# Fitting a helical minibinder to a mixed polar and nonpolar site on a IIB protein

The chemical problem at this site is that greasy side chains and exposed glycines sit among charges of both signs. A binder has to cover nonpolar surface without stripping water from charged groups and leaving them unpaired. The target is the mannose/fructose/N-acetylgalactosamine-specific IIB component of a phosphotransferase system from Desulfomonile tiedjei.

Target sequence: MPIVLVRVDERLIHGQVLEGWVPSTRAEELFIANDALADDLIQQEILSSAVPFSVKVVIDSVDRIASLLMRENERDVRRMILVDNPLDALRLKKLGVNFDRLNLGNLTANSAVASLSRSVILGNDSLRALLNIVEEGVRVHIQSVPFEKSVDFCEVCDCLPEER

Starting 70-residue minibinder: GYEEWAEEKLAELEEIAAKSGDPDAEKLVNMFRQDAEKNAKLYTDPPTQRMALAFGEFLFQAIKKRLLAN

Folding the sequences together gives this model.
Amino acid sequence: MPIVLVRVDERLIHGQVLEGWVPSTRAEELFIANDALADDLIQQEILSSAVPFSVKVVIDSVDRIASLLMRENERDVRRMILVDNPLDALRLKKLGVNFDRLNLGNLTANSAVASLSRSVILGNDSLRALLNIVEEGVRVHIQSVPFEKSVDFCEVCDCLPEER
Amino acid sequence: GYEEWAEEKLAELEEIAAKSGDPDAEKLVNMFRQDAEKNAKLYTDPPTQRMALAFGEFLFQAIKKRLLAN
Repeated sequence: MPIVLVRVDERLIHGQVLEGWVPSTRAEELFIANDALADDLIQQEILSSAVPFSVKVVIDSVDRIASLLMRENERDVRRMILVDNPLDALRLKKLGVNFDRLNLGNLTANSAVASLSRSVILGNDSLRALLNIVEEGVRVHIQSVPFEKSVDFCEVCDCLPEER
Repeated sequence: GYEEWAEEKLAELEEIAAKSGDPDAEKLVNMFRQDAEKNAKLYTDPPTQRMALAFGEFLFQAIKKRLLAN
């Protein structure tokens, strides 16, 4: 079973994820790849307790999540991955995690260089990471909840389509 | 609606936290407060508000249980 969703969401676990994306993807395992959260046991405990019993949650550093996914790639299990920024999605891709689609759900920036939707505002580092992700062959789409229309990142970001 | 529900639940958590012996009480209340503030700011449509309410209720109960255990 392939990875059914990789999502950038600065809030990580919240209502859109647990009530929208997990059910709509039928995810059986939810991986939260985040270096800071890997060391925050109190937040891990609270966030894990909010996840339905039917979904296995794994919270760890980006490197350890990548290692786990690569080691267990042959399992027939529907997996969903959350990162809180695009640089960590790029890290997963560079570490060999196999995905060809990335969802942009929630992302803000202190020094915005692009506003792609109400919930997706990019700073310079995030924009550069997303451009690199596209260069890795990953199709990036903006979609906050499953019942919204999906918008292709490359169609709304002038810096990509205009280079051709 | 969602904002009224969240304000009521936040006030309840704040009262419980004031009496709790949990050293992380303020952090726990802040987890709920931040979720509520983000939802009120970004999501005004009914289907998305239902998702926020469902998670908010779960989060409220988890934090409350932790605070009352101490």

Nothing here is measured; all structures and binding outcomes are computed.

The binder meets the target mainly through its second and third helices. Each candidate is made from the running best and compared with it, and its mutations carry forward only if it comes out ahead.

## 1. p.Phe55Val

What is modeled here is p.Phe55Val, and it appears to impair binding severely. Binder Phe55, in helix 3, lies against target Ile13, His14, Gly15, Leu18 and Ala50. With valine, the binder cannot be placed reliably, so there are no new contacts to interpret. A short, branched side chain probably cannot span the surface that the ring covers. Phe55 stays.

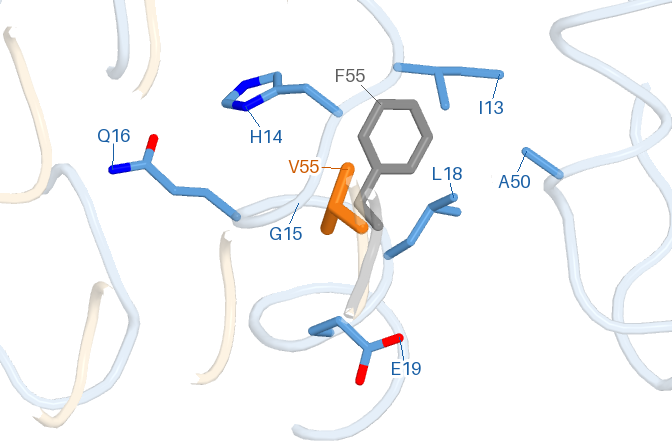
p.Phe55Val laid onto the earlier pose, with the old side chain gray, the new one orange, and target residues, including Ile13, His14 and Leu18, blue. The close-ups each come from a single predicted structure, whose polar contacts are dashed; only those that persist from model to model count as bonds in the text.

## 2. p.Leu28Lys and p.Ala62Val

Placed in the running best, p.Leu28Lys and p.Ala62Val leave predicted binding about where it was. In helix 2, lysine keeps leucine's contact with target Ile46 and adds Ile42, plausibly through its hydrocarbon stem. In helix 3, valine settles against target Ile46, which alanine only grazes. The added packing brings no clear net gain, and neither mutation is kept.

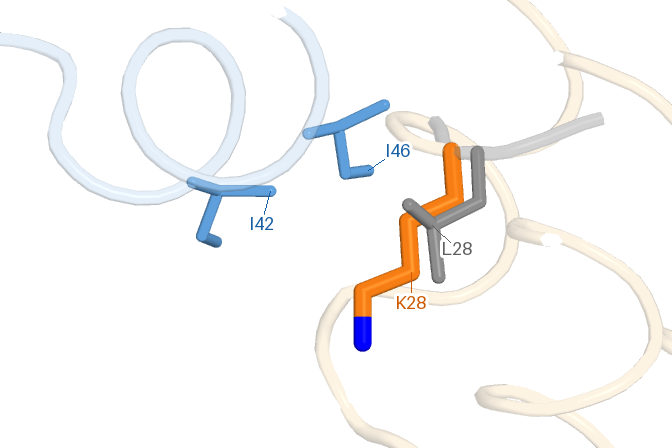
p.Leu28Lys beside target Ile42 and Ile46.

## 3. p.Asp35Ala

For the binder carrying p.Asp35Ala, predicted association is on par with the running best. This helix 2 position gives up its salt bridge to target Arg11, and binder Lys38 loses its own to target Glu10. Such pairs may barely repay the cost of removing their water, which could explain the tolerance. The starting design stands.

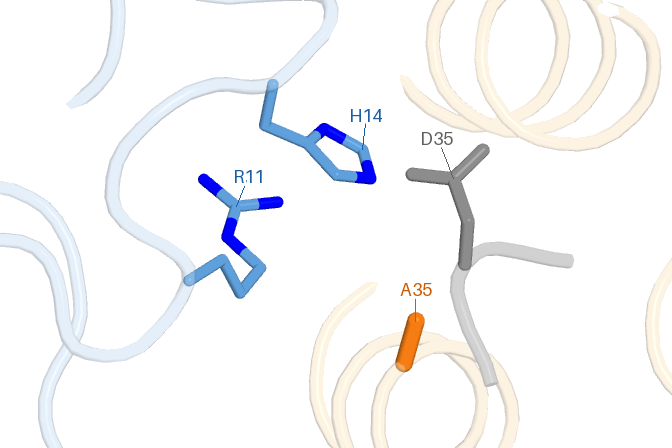
p.Asp35Ala near target Arg11 and His14.

## 4. p.Lys27Arg

The modeled mutation is p.Lys27Arg, and it appears to enhance binding. Both side chains reach from helix 2 to form a salt bridge with target Asp40, so the contacts alone do not explain the gain. Arginine's flat guanidinium may offer the carboxylate better hydrogen-bond geometry. Arg27 enters the running best.

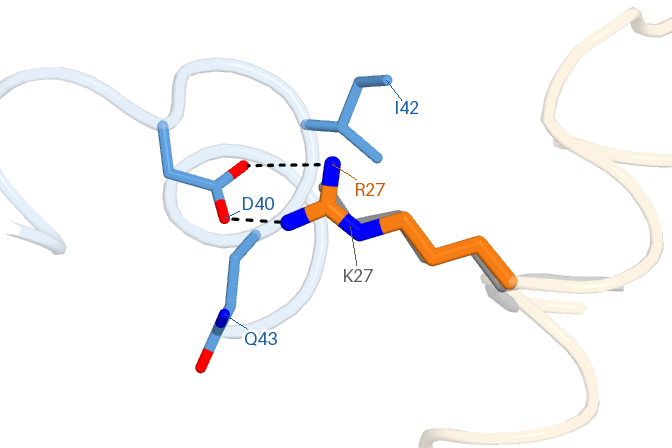
p.Lys27Arg with target Asp40, Ile42 and Gln43.

## 5. p.Arg66Glu

Introducing p.Arg66Glu shifts predicted binding unfavorably. Binder Arg66, late in helix 3, pairs with target Glu45 and rests on Ile46. Glutamate loses both and touches target Ile42 instead, while binder Leu28 and Ile63 also come off target Ile46. Replacing an attraction with like charges is a likely cause, and the mutation is dropped.

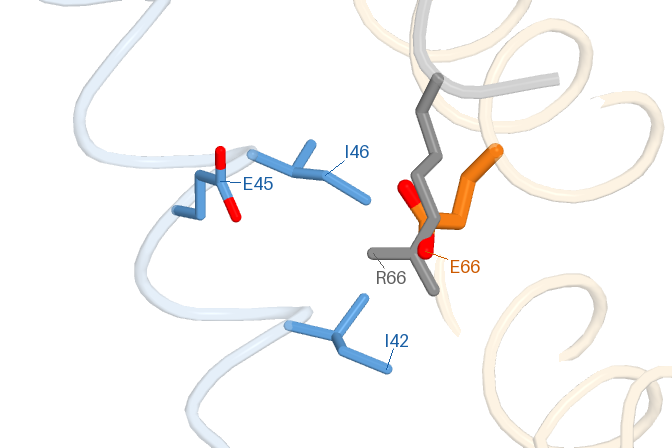
p.Arg66Glu alongside target Ile42, Glu45 and Ile46.

## 6. p.Lys38Asp and p.Asn39Ser

With p.Lys38Asp and p.Asn39Ser, computed association roughly matches the running best. Both helix 2 positions keep their roles at target Arg11: aspartate lies against it as lysine does, and serine takes over asparagine's hydrogen bond. Nearby, binder Tyr43 trades hydrogen bonds with target Gln16 and Asn106 for bonding to His14. The pair is not carried forward.

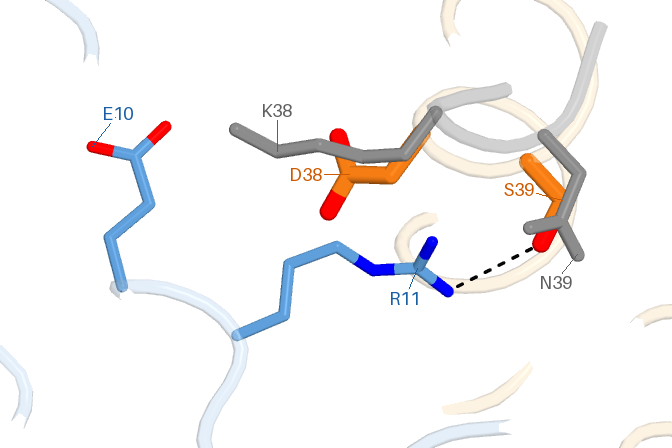
p.Lys38Asp and p.Asn39Ser by target Glu10 and Arg11.

## 7. p.Leu28Met

This candidate models p.Leu28Met, which appears to leave binding essentially unaffected. The longer, more flexible methionine preserves leucine's contact with target Ile46 and also reaches Ile42. As with lysine here, touching more of this patch does not seem to pay, so the binder retains Leu28.

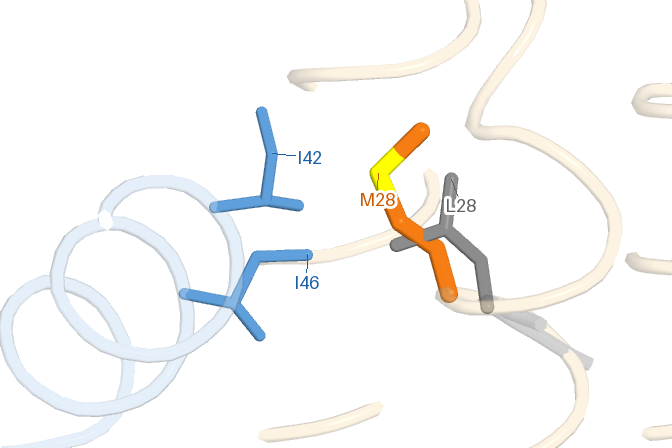
p.Leu28Met next to target Ile42 and Ile46.

## 8. p.Met51Ser

When p.Met51Ser is placed in the running best, predicted binding shifts sharply for the worse. Binder Met51 extends from helix 3 across target Gly15, Glu19, Gly20 and Phe147. Serine merely brushes target Gly15 and Gln16, and binder Tyr43 loses its hold on target Gln16 and Asn106. The glycines presumably leave room that a long nonpolar chain fills and a small hydroxyl cannot. Met51 stays.

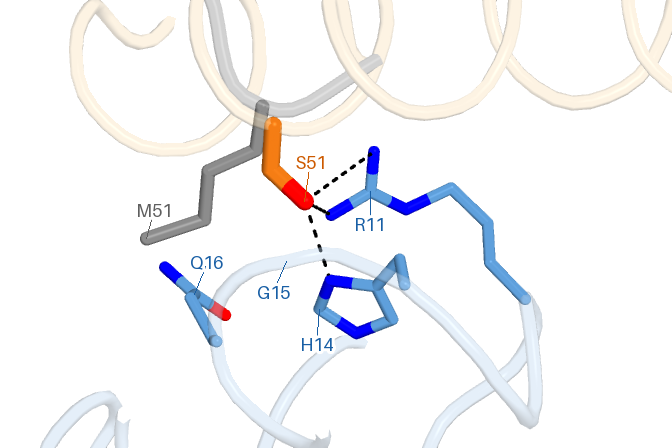
p.Met51Ser near target His14, Gly15 and Gln16, with the old binder laid onto the new pose.

## 9. p.Asn39Trp

For the binder carrying p.Asn39Trp, modeled association is strongly disfavored. Asparagine's hydrogen bond to target Arg11 gives way to simple packing, while binder Tyr43 and Ala54 lose target Gln16 and Glu19, respectively. The indole probably both removes a useful acceptor and crowds this part of the interface. The mutation is discarded.

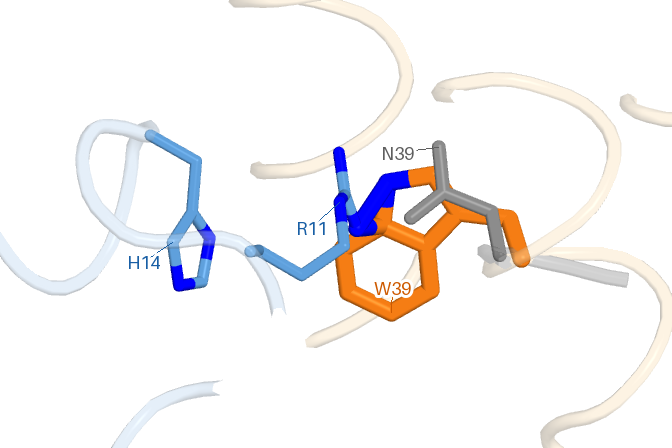
p.Asn39Trp with target Arg11 and His14, the old binder superposed on the new pose.

## 10. p.Arg27Ser

Here the model takes p.Arg27Ser, and binding appears impaired. The salt bridge to target Asp40 disappears, and the short, neutral serine finds no lasting partner. Among other changes, binder Leu28 leaves target Ile46 and binder Asp35 loses its bridge to target Arg11. This supports a need for a long cationic side chain, and Arg27 remains.

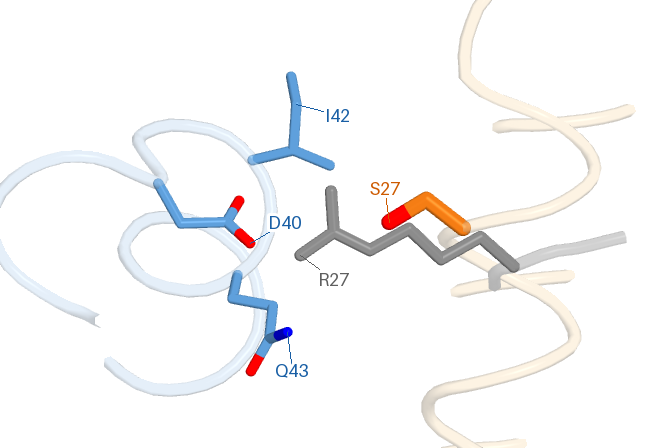
p.Arg27Ser opposite target Asp40, Ile42 and Gln43.

## 11. p.Lys38Asp and p.Phe55Trp

Together, p.Lys38Asp and p.Phe55Trp shift predicted binding favorably. Binder Asp38 still lies against target Arg11 and now forms a salt bridge with it, where lysine offers a like charge. Binder Trp55 keeps target Ile13, His14, Gly15 and Leu18, and adds Leu47 and Ala50 relative to phenylalanine in the running best.

Both changes make chemical sense, but neither is tested alone, so the credit cannot be divided. In candidate 6, paired with serine at binder position 39, the same aspartate shows no salt bridge and the pair gives no gain. Asp38 and Trp55 both carry forward.

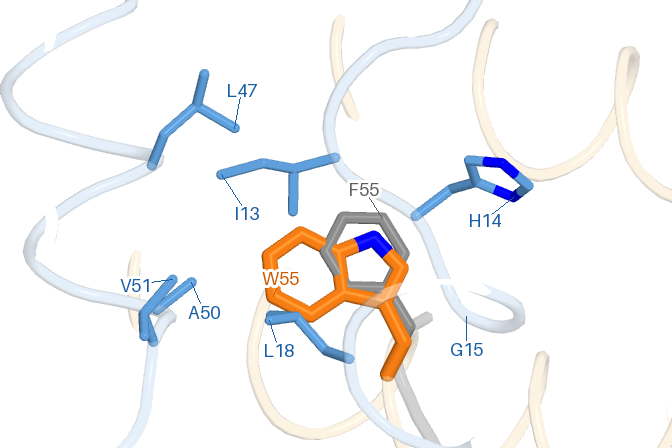
p.Phe55Trp among target Ile13, His14, Gly15, Leu18, Leu47 and Ala50.

## 12. p.Asp38Gln

With p.Asp38Gln, predicted association is heavily disfavored relative to the running best. Glutamine still touches target Arg11, but a neutral hydrogen bond replaces the salt bridge. This single mutation suggests that the negative charge matters in the present background, although glutamine's extra length could contribute. Asp38 is retained.

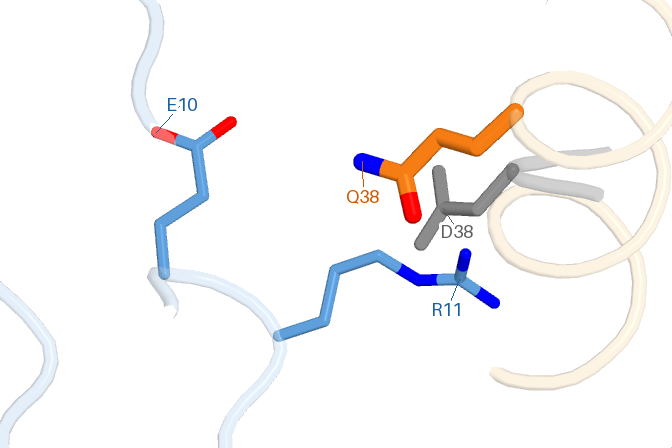
p.Asp38Gln beside target Glu10 and Arg11.

## 13. p.Asn39Gln

What is modeled in this case is p.Asn39Gln, and it appears to weaken binding. Lengthened by a methylene, the amide loses its hydrogen bond to target Arg11 and only skims His14 and Gly15. Binder Asp38 loses its salt bridge to that arginine too. Reach seems to matter as well as the functional group, so Asn39 stays.

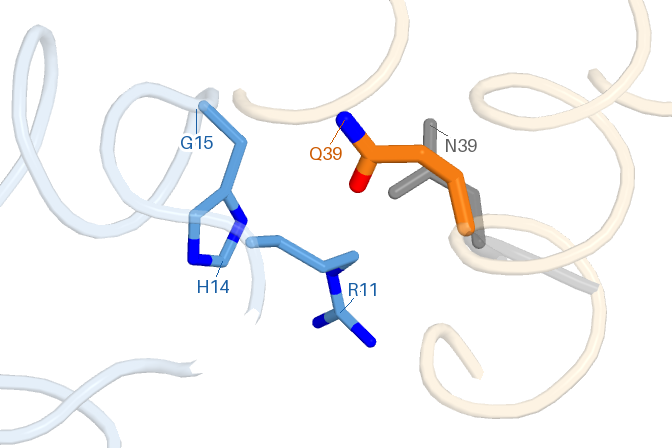
p.Asn39Gln near target Arg11, His14 and Gly15.

## 14. p.Trp55Arg

Putting p.Trp55Arg into the running best causes a large unfavorable shift in predicted binding. Tryptophan covers the largely nonpolar patch around target Ile13, Leu18 and Leu47, whereas the arginine variant has no dependable docked arrangement. Burying a charge there is probably costly. Taken with valine, this points to a need for both size and nonpolar surface, and Trp55 is kept.

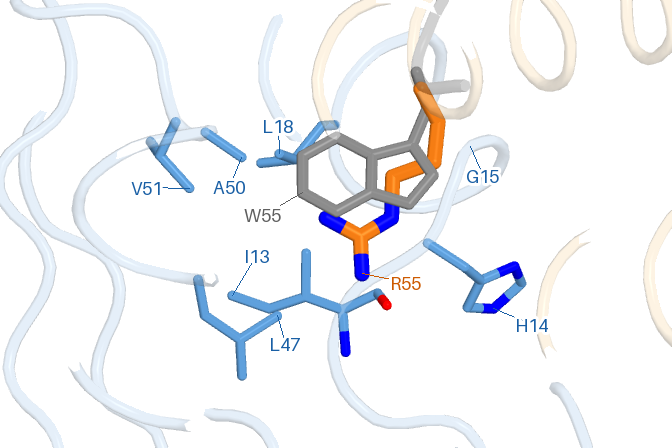
p.Trp55Arg overlaid on the earlier pose, with target residues including Ile13, Leu18, Leu47 and Ala50.

## 15. p.Thr44Glu

For the binder carrying p.Thr44Glu, computed association is level with the running best. Threonine, in the loop between helices 2 and 3, makes only glancing contact with target Arg118. Glutamate could in principle pair with that arginine, but it makes no persistent contact and likely stays solvated. It is not adopted.

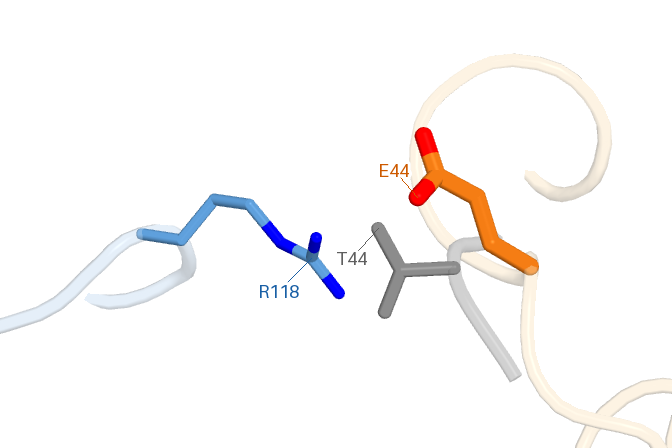
p.Thr44Glu and target Arg118.

## 16. p.Ala52Leu

Modeling p.Ala52Leu indicates impaired binding. Neither side chain at this helix 3 position holds a contact with the target, so the interface offers no direct explanation. The extra bulk might disturb the binder's own packing next to its Met51, but that is conjecture. Alanine stays.

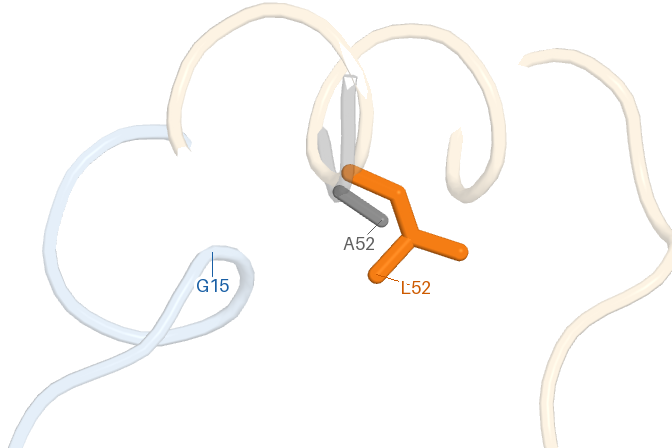
p.Ala52Leu with target Gly15.

## 17. p.Leu42Ile and p.Ala62Lys

Added to the running best, p.Leu42Ile and p.Ala62Lys make predicted binding much worse. In helix 2, isoleucine rests on target Ser119, where leucine lightly touches Asn106, Arg118 and Ser119. In helix 3, lysine exchanges alanine's fit against target Ser49 and Ala50 for Ile46. Binder Leu28, Ala54 and Phe58 also lose contacts, suggesting that the helices sit differently. Either mutation could be responsible, and both are dropped.

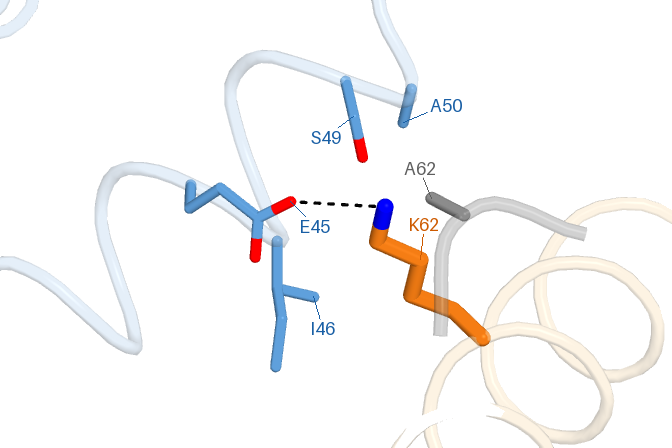
p.Ala62Lys facing target Glu45, Ile46, Ser49 and Ala50.

## 18. p.Phe58Arg

With p.Phe58Arg, predicted association is favored over the running best. From helix 3, arginine lies on target Ala50 and Pro52 just as phenylalanine does, leaving the gain unexplained by contacts. Its stem may preserve the packing while its charged tip suits the solvent or nearby target Glu19, though no salt bridge appears. Arg58 carries forward.

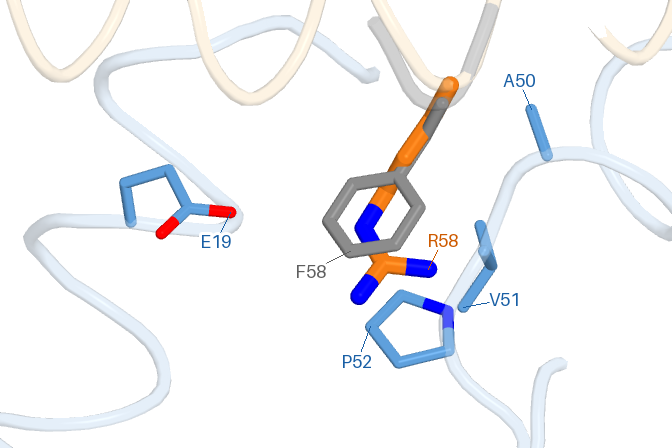
p.Phe58Arg with target Glu19, Ala50, Val51 and Pro52.

## 19. p.Leu53Phe

The mutation modeled is p.Leu53Phe, and binding appears about the same. Neither residue at this helix 3 position engages the target steadily. Elsewhere, binder Met51 swaps target Gly20 for Val145, and binder Leu42 loses a backbone hydrogen bond to target Arg118, with little net effect. Leucine is retained.

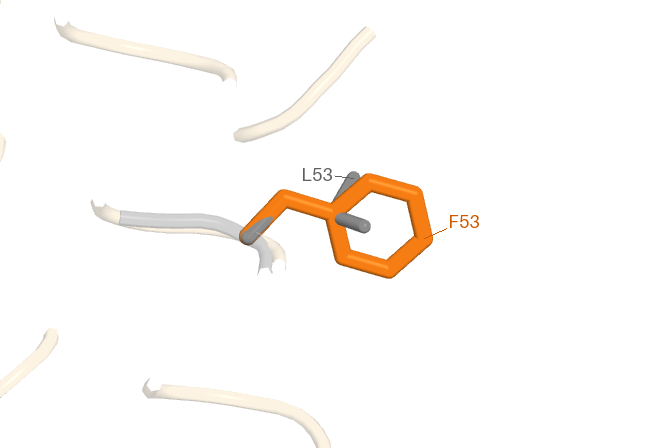
p.Leu53Phe, with no target residue close enough to draw.

## The resulting design and what the predictions favor

The overall best is candidate 18, carrying p.Lys27Arg, p.Lys38Asp, p.Phe55Trp and p.Phe58Arg. It is predicted to bind far better than the starting design, with a confidently modeled interface.

Final sequence: GYEEWAEEKLAELEEIAAKSGDPDAERLVNMFRQDAEDNAKLYTDPPTQRMALAWGERLFQAIKKRLLAN

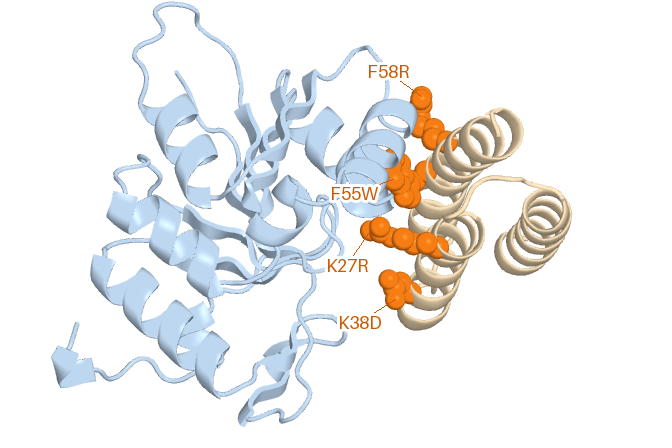
The whole final complex, with the target pale blue, the binder pale orange and the side chains that differ from the start as orange spheres.

At the center, the predictions favor large nonpolar side chains: an aromatic at binder position 55 over target Ile13, Leu18 and Leu47, and methionine at binder position 51 across target Gly15, Gly20 and Phe147. Shrinking either, or charging position 55, is very costly in the variants tried.

Around that center, they favor complementary charges. Binder arginines at 27 and 66 meet target Asp40 and Glu45. Target Arg11 is best served by aspartate at binder position 38 and a short hydrogen-bonding residue at 39. Arginine also outdoes phenylalanine at binder position 58, for uncertain reasons.

Binder positions 28, 35, 44 and 53 tolerate the mutations tried without benefit. What the predictions argue against is lengthening binder residue 39, enlarging 52, neutralizing Arg27 or Asp38, reversing the charge at 66, or combining isoleucine at 42 with lysine at 62.